# Designing a minibinder against bleomycin resistance protein

The target is bleomycin resistance protein, which protects bacteria by sequestering the antibiotic bleomycin. The site is mostly loop, flanked by helix and strand, and mixes hydrophobic side chains with lysines and exposed backbone.

Target sequence: MKFNKLVPELSVSDIDKSIGFYTKILGFKTEYRREESKFIFLSLQGSQIMLEEINGHWETGKLEYPLGRGINFQIEVDDVNKIVESLKKHNYPMKIMPSDNWYRKGKKLLGCREFLVMDPDGYLLRFSQNLGTRTLAGSSKTEHPASKNQS

The starting binder, a 67-residue helical minibinder: SDDYSSSDEEERREYLEAFAAWLRNNLDRRRIRAWLESYRGALRGENNPDNREYMREVIAALEALLQ

Predicted complex (target, then binder):
């Protein structure tokens, strides 16, 4: 396995609870574990994160919930809706519901479908699906930001 | 309400009840309050009406847990 050049490590309150969330609900794969240190290395479609149960080693100040204040982790995935369906199946709430955004970059529009979810310790995850690009001259009439079938 | 329209509302209610149970079983009261404040902050900045309605429902469920 090749490590990414940046791999965040998150201190968590209960490693087994976090493993259940990341693997069973979000679909992360376990790359390896060090059970004696309550540590796991996870990946999802090229993104990599580490989890370790709170033990004092990484604290830069007093830990207060929600953990990870001021940070979000953008995680690119092929299909945001697959994760959203799993969260709904497991009755796990999203912080912000999925939405499609198209924004200008030069003569192109870049499409992105994103939603936000907090893990059990409050770490903010931003799942993002690349919807591709469009030229401004050829912008589709089907690009309505309105949520036609949202409840 | 009739069976067609009430099925979605009942499904959402069951989802929120299961969510509240998950929080009660997995987070202490201080952590639940932190989640509540996070959703309140998100609501203040949310412009999408469907997201706003969703957040209000989650907030109400969290408030009920803390009473």
């Amino acid at each position: 396995m090749k490590f990414n050049k940046l791999v965040p490590e998150l201190s968590v309150s209960d490693i087994d609870k976090s493993i259940g969330f990341y693997t069973k609900i979000l679909g992360f794969k376990t790359e390896y574990r060090r059970e004696e240190s309550k540590f796991i290395f996870l990946s999802l479609q090229g993104s990599q994160i580490m989890l370790e149960e709170i033990n004092g080693h990484w604290e830069t100040g007093k830990l207060e919930y929600p953990l990870g204040r001021g940070i979000n982790f953008q995680i690119e995935v092929d299909d945001v809706n697959k994760i959203v369906e799993s969260l709904k199946k497991h009755n796990y709430p999203m912080k912000i519901m999925p939405s499609d955004n198209w924004y200008r970059k030069g003569k192109k529009l870049l499409g992105c479908r994103e939603f936000l979810v907090m893990d059990p310790d409050g770490y903010l995850l931003r799942f993002s699906q690349n919807l591709g690009t469009r030229t401004l001259a050829g912008s589709s009439k089907t690009e309505h930001p309105a949520s036609k079938n949202q409840s | 309400s009739d069976d067609y329209s009430s099925s979605d509302e009942e499904e959402r209610r069951e989802y929120l009840e299961a969510f509240a149970a998950w929080l009660r079983n997995n987070l202490d009261r201080r952590r639940i309050r932190a989640w509540l404040e996070s959703y309140r902050g998100a609501l203040r900045g949310e412009n999408n009406p469907d997201n706003r309605e969703y957040m209000r429902e989650v907030i109400a469920a969290l408030e009920a847990l803390l009473q």

The binder's three helices meet the target's stretch from Asn91 to Met97, along with its Tyr65, Lys88 and Met118. Each design applies edits to the incumbent, the best design so far. All structures and outcomes here are computed predictions, untested by experiment.

## 1. Position 15

In the binder's first helix, Tyr15 rests against the target's Lys88 and hydrogen-bonds to the backbone of its Tyr92. What does Y15H do?

The prediction comes out level, so the incumbent stays. His15 only grazes the target's Asn91. Elsewhere, binder Arg30 reaches target Tyr65 and binder Arg31 forms a salt bridge with target Asp121, which may offset the loss.

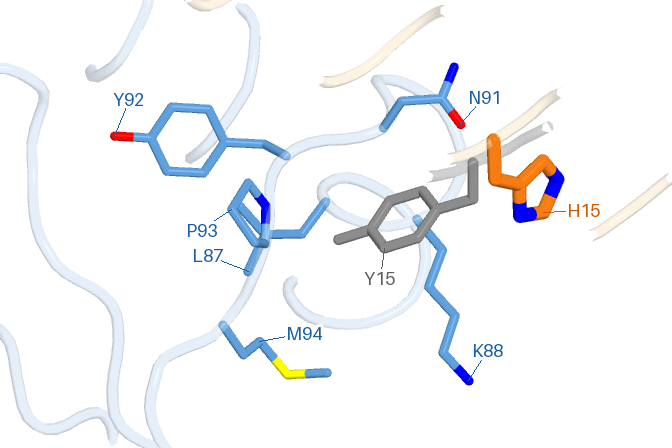
Y15H near target Lys88, Asn91 and Tyr92, with the old side chain gray, the new one orange and target residues blue. The close-ups each come from a single predicted structure, whose polar contacts are dashed; a bond that most other predictions lack is treated as absent in the text.

## 2. Positions 46 and 55

The binder's loop residue Glu46 brushes the target's Ile96, while Met55 in the third helix packs against it. How do E46V and M55L fare together?

This design comes out ahead in the prediction and becomes the incumbent. Val46 and Leu55 repeat the old contacts. Binder Tyr39 and Tyr54 now pack against target Met94, and binder Asn51 hydrogen-bonds to the backbone of target Met97. Branched hydrophobic residues may settle better around Ile96, though neither edit can be credited alone.

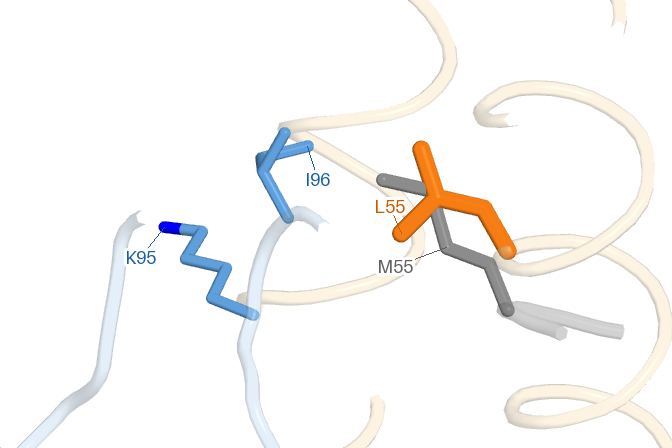
M55L beside target Lys95 and Ile96.

## 3. Positions 38 and 46

Ser38, in the binder's second helix, hydrogen-bonds to target Lys95 and touches Met118; binder Val46 skims target Ile96. What follows from S38D and V46E?

By the model, this design is far less likely to bind, and it is dropped. No reliable placement on the target emerges. The starting binder docked with Glu46, so suspicion falls on Asp38, whose charge may sit badly beside Met118 despite the nearby lysine.

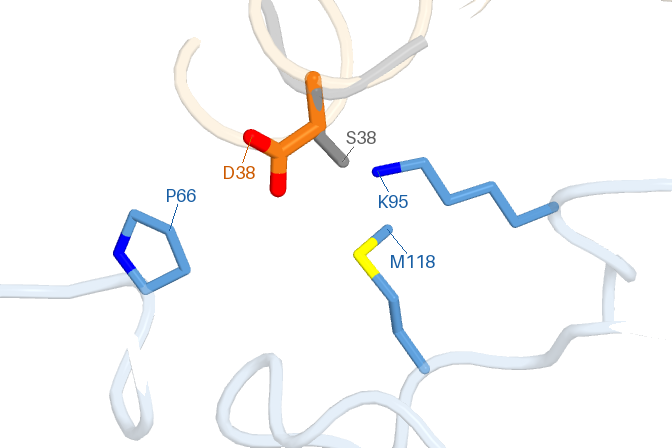
S38D with target Pro66, Lys95 and Met118.

## 4. Positions 31, 38 and 50

Binder Arg31 leans on target Tyr65, Ser38 meets target Lys95 and Met118, and Asp50 grazes target Met97. Do R31E, S38T and D50N change the picture?

Hardly: the prediction is about even, and the incumbent holds. Glu31 and Asn50 keep the old contacts, while Thr38 packs against both partners without the hydrogen bond. Binder Glu11 gains a salt bridge to target Lys88 and Trp22 packs more widely, but Tyr15 and Tyr54 lose some packing. These shifts may cancel.

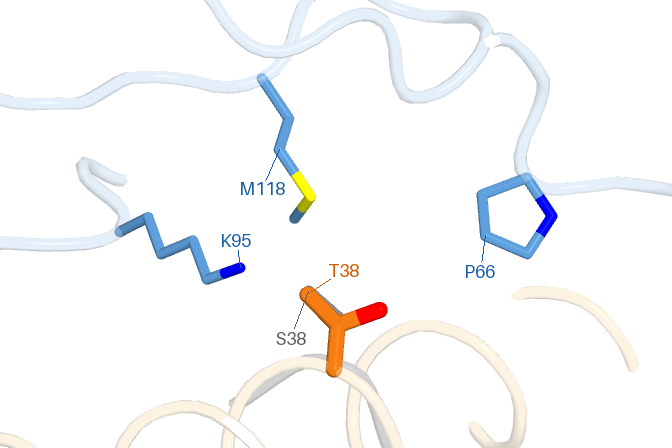
S38T with target Pro66, Lys95 and Met118.

## 5. Positions 15 and 42

Binder Tyr15 now lies against target Lys88, Asn91 and Tyr92, hydrogen-bonding to the backbone of Tyr92 and Met94. Binder Ala42 lightly touches target Lys95 and Ile96. What happens with Y15E and A42R?

The design falls far behind in the prediction and is discarded. The model cannot place it with confidence. Glu15 removes a ring that both tyrosine and histidine supply, and Arg42 brings bulk and positive charge near Lys95; either could be responsible.

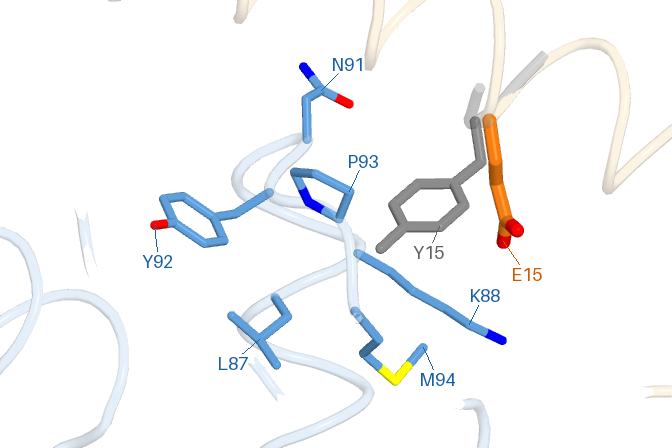
Y15E near target Lys88, Asn91, Tyr92 and Met94.

## 6. Position 19

Phe19, in the binder's first helix, sits on the target's Pro93. How does F19M compare?

The model rates it more likely to bind, making it the incumbent. Met19 keeps the proline contact, and binder Trp22 extends onto target Asn91 and Pro93, although binder Tyr15 loses its packing against Tyr92. The flexible methionine may leave the tryptophan more room to settle.

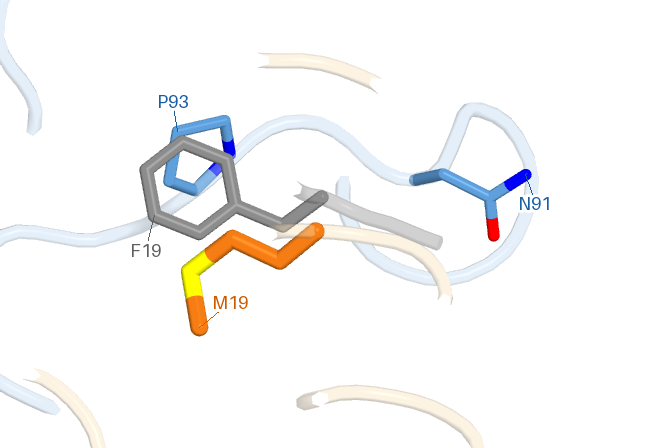
F19M beside target Asn91 and Pro93.

## 7. Position 26

At the end of the binder's first helix, Asn26 hydrogen-bonds through its backbone to target Lys17. What is the effect of N26F?

It comes out behind in the prediction and is not kept. Phe26 retains the bond and adds packing against target Lys17, Tyr92 and Pro120. However, binder Trp22 leaves target Pro93, and binder Leu55 leaves target Ile96. A large ring at this edge may shift the binder off more useful contacts.

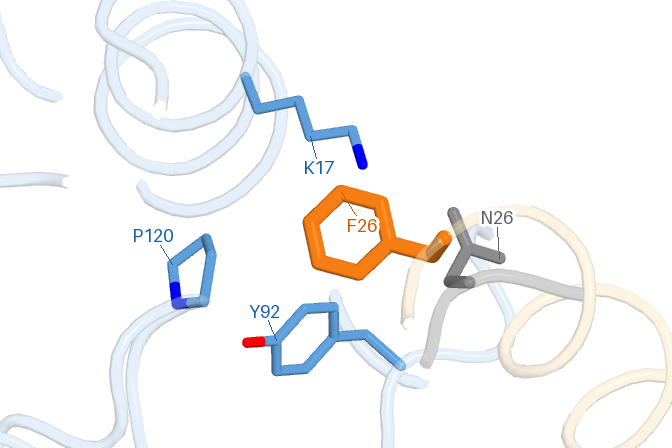
N26F with target Lys17, Tyr92 and Pro120.

## 8. Position 23

Leu23, also in the binder's first helix, packs against target Pro93. Where does L23S leave the design?

It is less likely to bind, by the model, so Leu23 stays. Ser23 scarcely reaches the proline, and binder Tyr39 loses its packing on target Met94. A small polar side chain probably leaves a gap in the hydrophobic cover over Pro93.

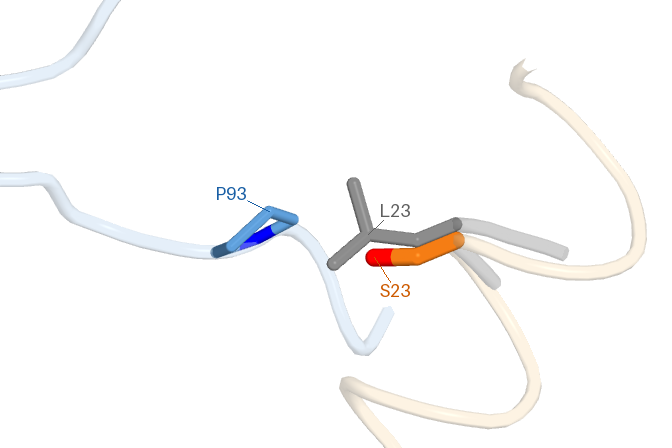
L23S beside target Pro93.

## 9. Positions 26 and 31

Binder Asn26 has its backbone bond to target Lys17, and Arg31 rests on target Tyr65. What do N26H and R31P bring?

The prediction puts this design far behind the incumbent, which stays. No trustworthy complex forms in the model. Proline lacks a backbone hydrogen-bond donor and could distort the second helix, but His26 may also contribute, since replacing Asn26 has already proved costly.

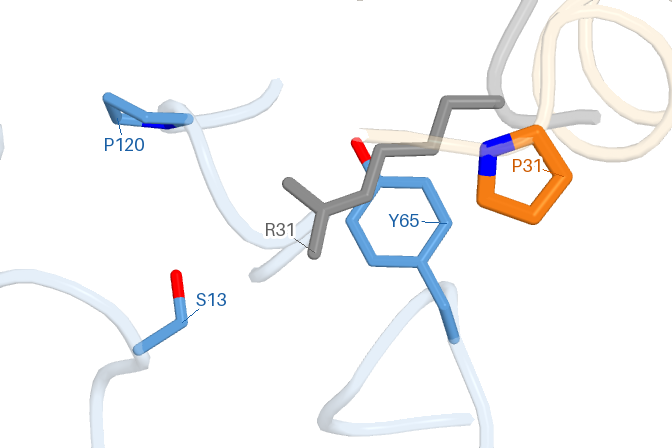
R31P near target Ser13, Tyr65 and Pro120.

## 10. Position 26

N26Q lengthens the side chain of the binder residue whose backbone bonds to target Lys17, while keeping its amide. How does the model respond?

It finds the design much less likely to bind, and the edit is rejected. Gln26 only brushes Lys17. Binder Arg31 gains a hydrogen bond to the backbone of target Pro120, but Trp22 again leaves Pro93. With every replacement faring poorly, asparagine may suit the backbone shape where this helix ends; the contacts alone do not explain so large a drop.

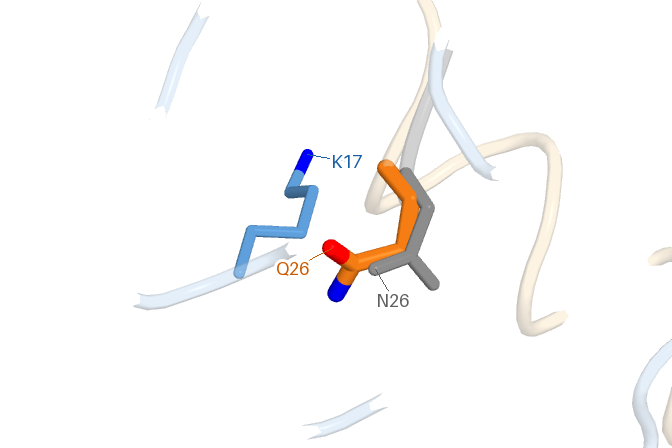
N26Q beside target Lys17.

## 11. Positions 31 and 39

In the binder's second helix, Arg31 touches target Tyr65, while Tyr39 packs against target Met94 and Lys95 and hydrogen-bonds to the Met94 backbone. What comes of R31E and Y39F?

The pair moves ahead in the prediction and is carried forward. Glu31 still meets Tyr65, and Phe39, lacking the hydroxyl, keeps only Lys95. Other contacts disappear too, including binder Asn26's bond to target Lys17, so the contacts do not explain the gain. Glu31 appeared earlier in a level design, which hints at Phe39 without isolating it.

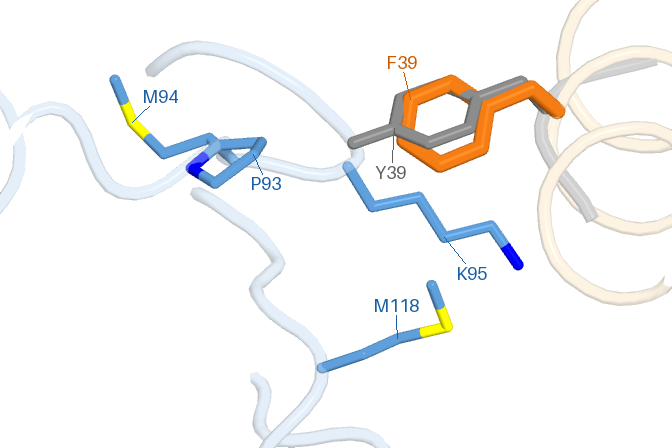
Y39F with target Pro93, Met94, Lys95 and Met118.

## 12. Positions 19, 22 and 39

Binder Met19 touches target Pro93, Trp22 spans target Asn91, Tyr92 and Pro93, and Phe39 lies against target Lys95. How does a design with M19F, W22I and F39M do?

It trails far behind in the prediction and is set aside. Phe19 and Met39 keep their partners, but Ile22 reaches only Asn91. Binder Leu23 and Leu55 lose their packing, though Val46 gains some on target Ile96. Losing the broad tryptophan ring is a plausible cause, mixed with undoing F19M and removing the ring at 39.

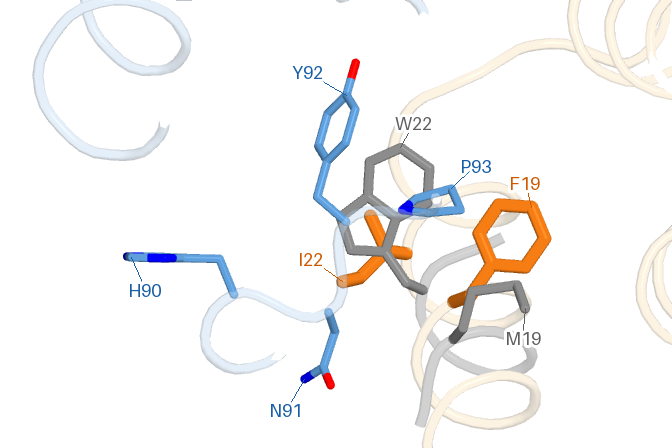
W22I and M19F near target Asn91, Tyr92 and Pro93.

## 13. Position 39

F39L swaps the binder's ring against target Lys95 for a branched hydrophobic side chain. What does the prediction make of it?

Binding looks far less likely, and Phe39 remains. Leu39 still touches Lys95 and binder Ser38 regains target Met118, but binder Leu55 loses target Ile96. Tyrosine and phenylalanine both serve here, whereas the leucine and methionine designs fall behind, suggesting that a flat aromatic ring helps seat the binder.

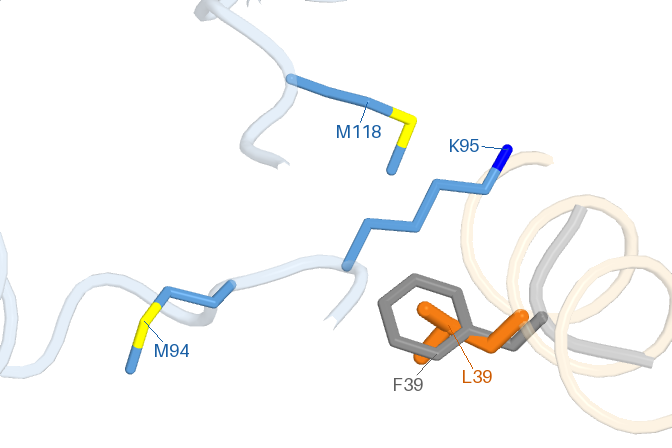
F39L with target Met94, Lys95 and Met118.

## 14. Positions 18, 33 and 41

Ala18 in the binder's first helix packs against target Asn91; Arg33 and Gly41 in the second have no lasting target contact. What results from A18G, R33E and G41Q?

This design is more likely to bind, by the model, and takes over as the incumbent. Gly18 only skims Asn91, and Glu33 and Gln41 make no stable contact. Yet binder Trp35, Ser38 and Phe39 gain packing on target Tyr92, Met118 and Met94, respectively. Glutamine may steady the second helix, or glycine may allow a closer approach; the effects cannot be separated.

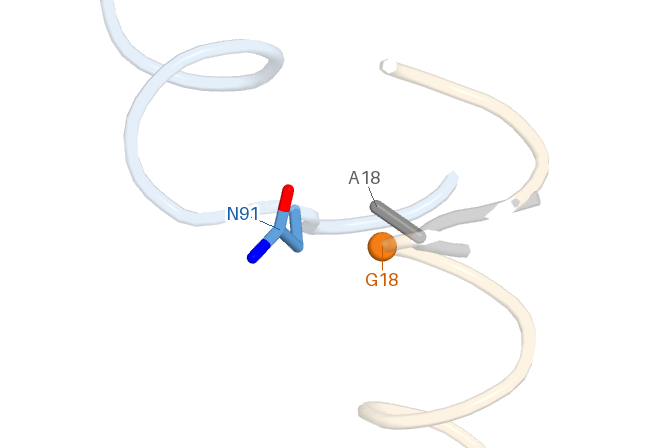
A18G beside target Asn91.

## 15. Positions 48 and 53

The binder's loop residue Asn48 grazes target Ser99, and Glu53 in the third helix has no regular partner on the target. Do N48D and E53D matter?

The prediction barely moves, and the incumbent is retained. Neither aspartate holds a target contact, probably because both positions lie outside the main interface.

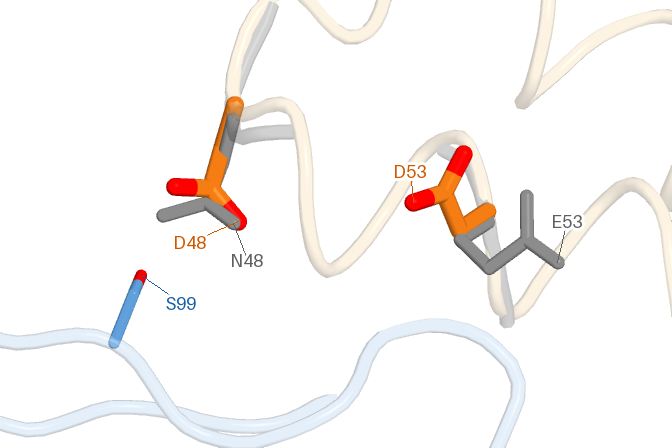
N48D and E53D, with target Ser99.

## 16. Positions 34 and 50

Binder Ala34 sits against target Tyr65, while Asp50 now makes no consistent contact. What about A34V with D50F?

The two designs are roughly tied in the model, so neither edit is adopted. Val34 touches both Tyr65 and Pro66 on the target, but binder Trp35 loses Tyr65, perhaps an even trade. Phe50 finds no steady partner.

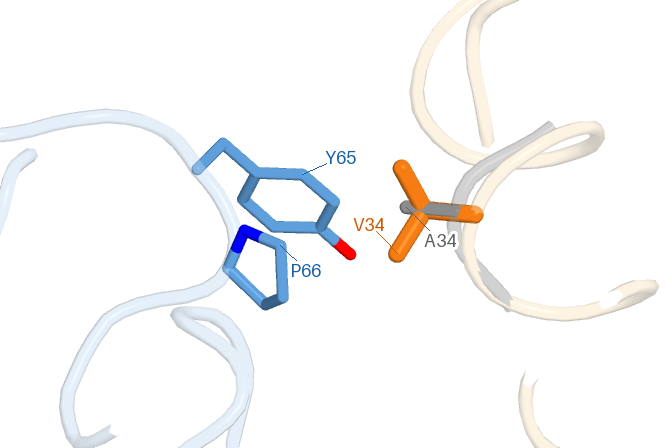
A34V beside target Tyr65 and Pro66.

## 17. Positions 34 and 48

Binder Ala34 rests on target Tyr65, and Asn48 brushes target Ser99. How do A34V and N48D combine?

The prediction is essentially unchanged, leaving the incumbent in place. Val34 again adds Pro66, and Asp48 makes no lasting contact. Extra packing at this rim seems tolerated without being rewarded.

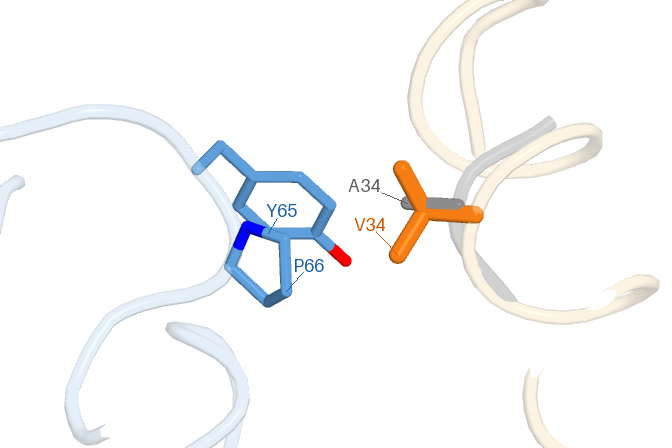
A34V with target Tyr65 and Pro66.

## What this target wants from a binder

The best design overall is design 14, carrying A18G, F19M, R31E, R33E, Y39F, G41Q, E46V and M55L. It comes out far ahead of the start in the prediction, with a confidently modelled interface.

Its sequence: SDDYSSSDEEERREYLEGMAAWLRNNLDRREIEAWLESFRQALRGVNNPDNREYLREVIAALEALLQ

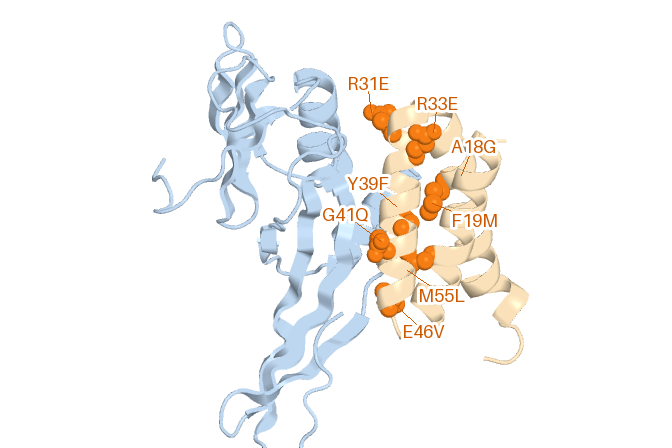
The final complex, with the target pale blue, the binder pale orange and side chains that differ from the start as orange spheres.

The predictions favor hydrophobic cover over the target's Pro93: flexible Met19, broad Trp22 and Leu23 from the binder, joined by Trp35, which also reaches target Tyr65, Tyr92 and Met118. They favor an aromatic ring at binder position 39 against target Met94 and Lys95, with a small neutral residue at 38. Binder Leu55 covers target Ile96, while Tyr15, Asn51 and Tyr54 hydrogen-bond to the target's exposed backbone, although histidine is tolerated at 15. Asparagine is preferred at 26, and positions 34, 48, 50 and 53 accept the changes tried.

The predictions argue against replacing Asn26, putting serine at 23 or using leucine at 39. Asp38, Glu15, Arg42, Pro31 and Ile22 also warrant caution, though each appears only alongside other edits. Added contacts at the rim bring no predicted benefit by themselves, and they tend to accompany a setback when packing on the target's Pro93 and Ile96 is lost.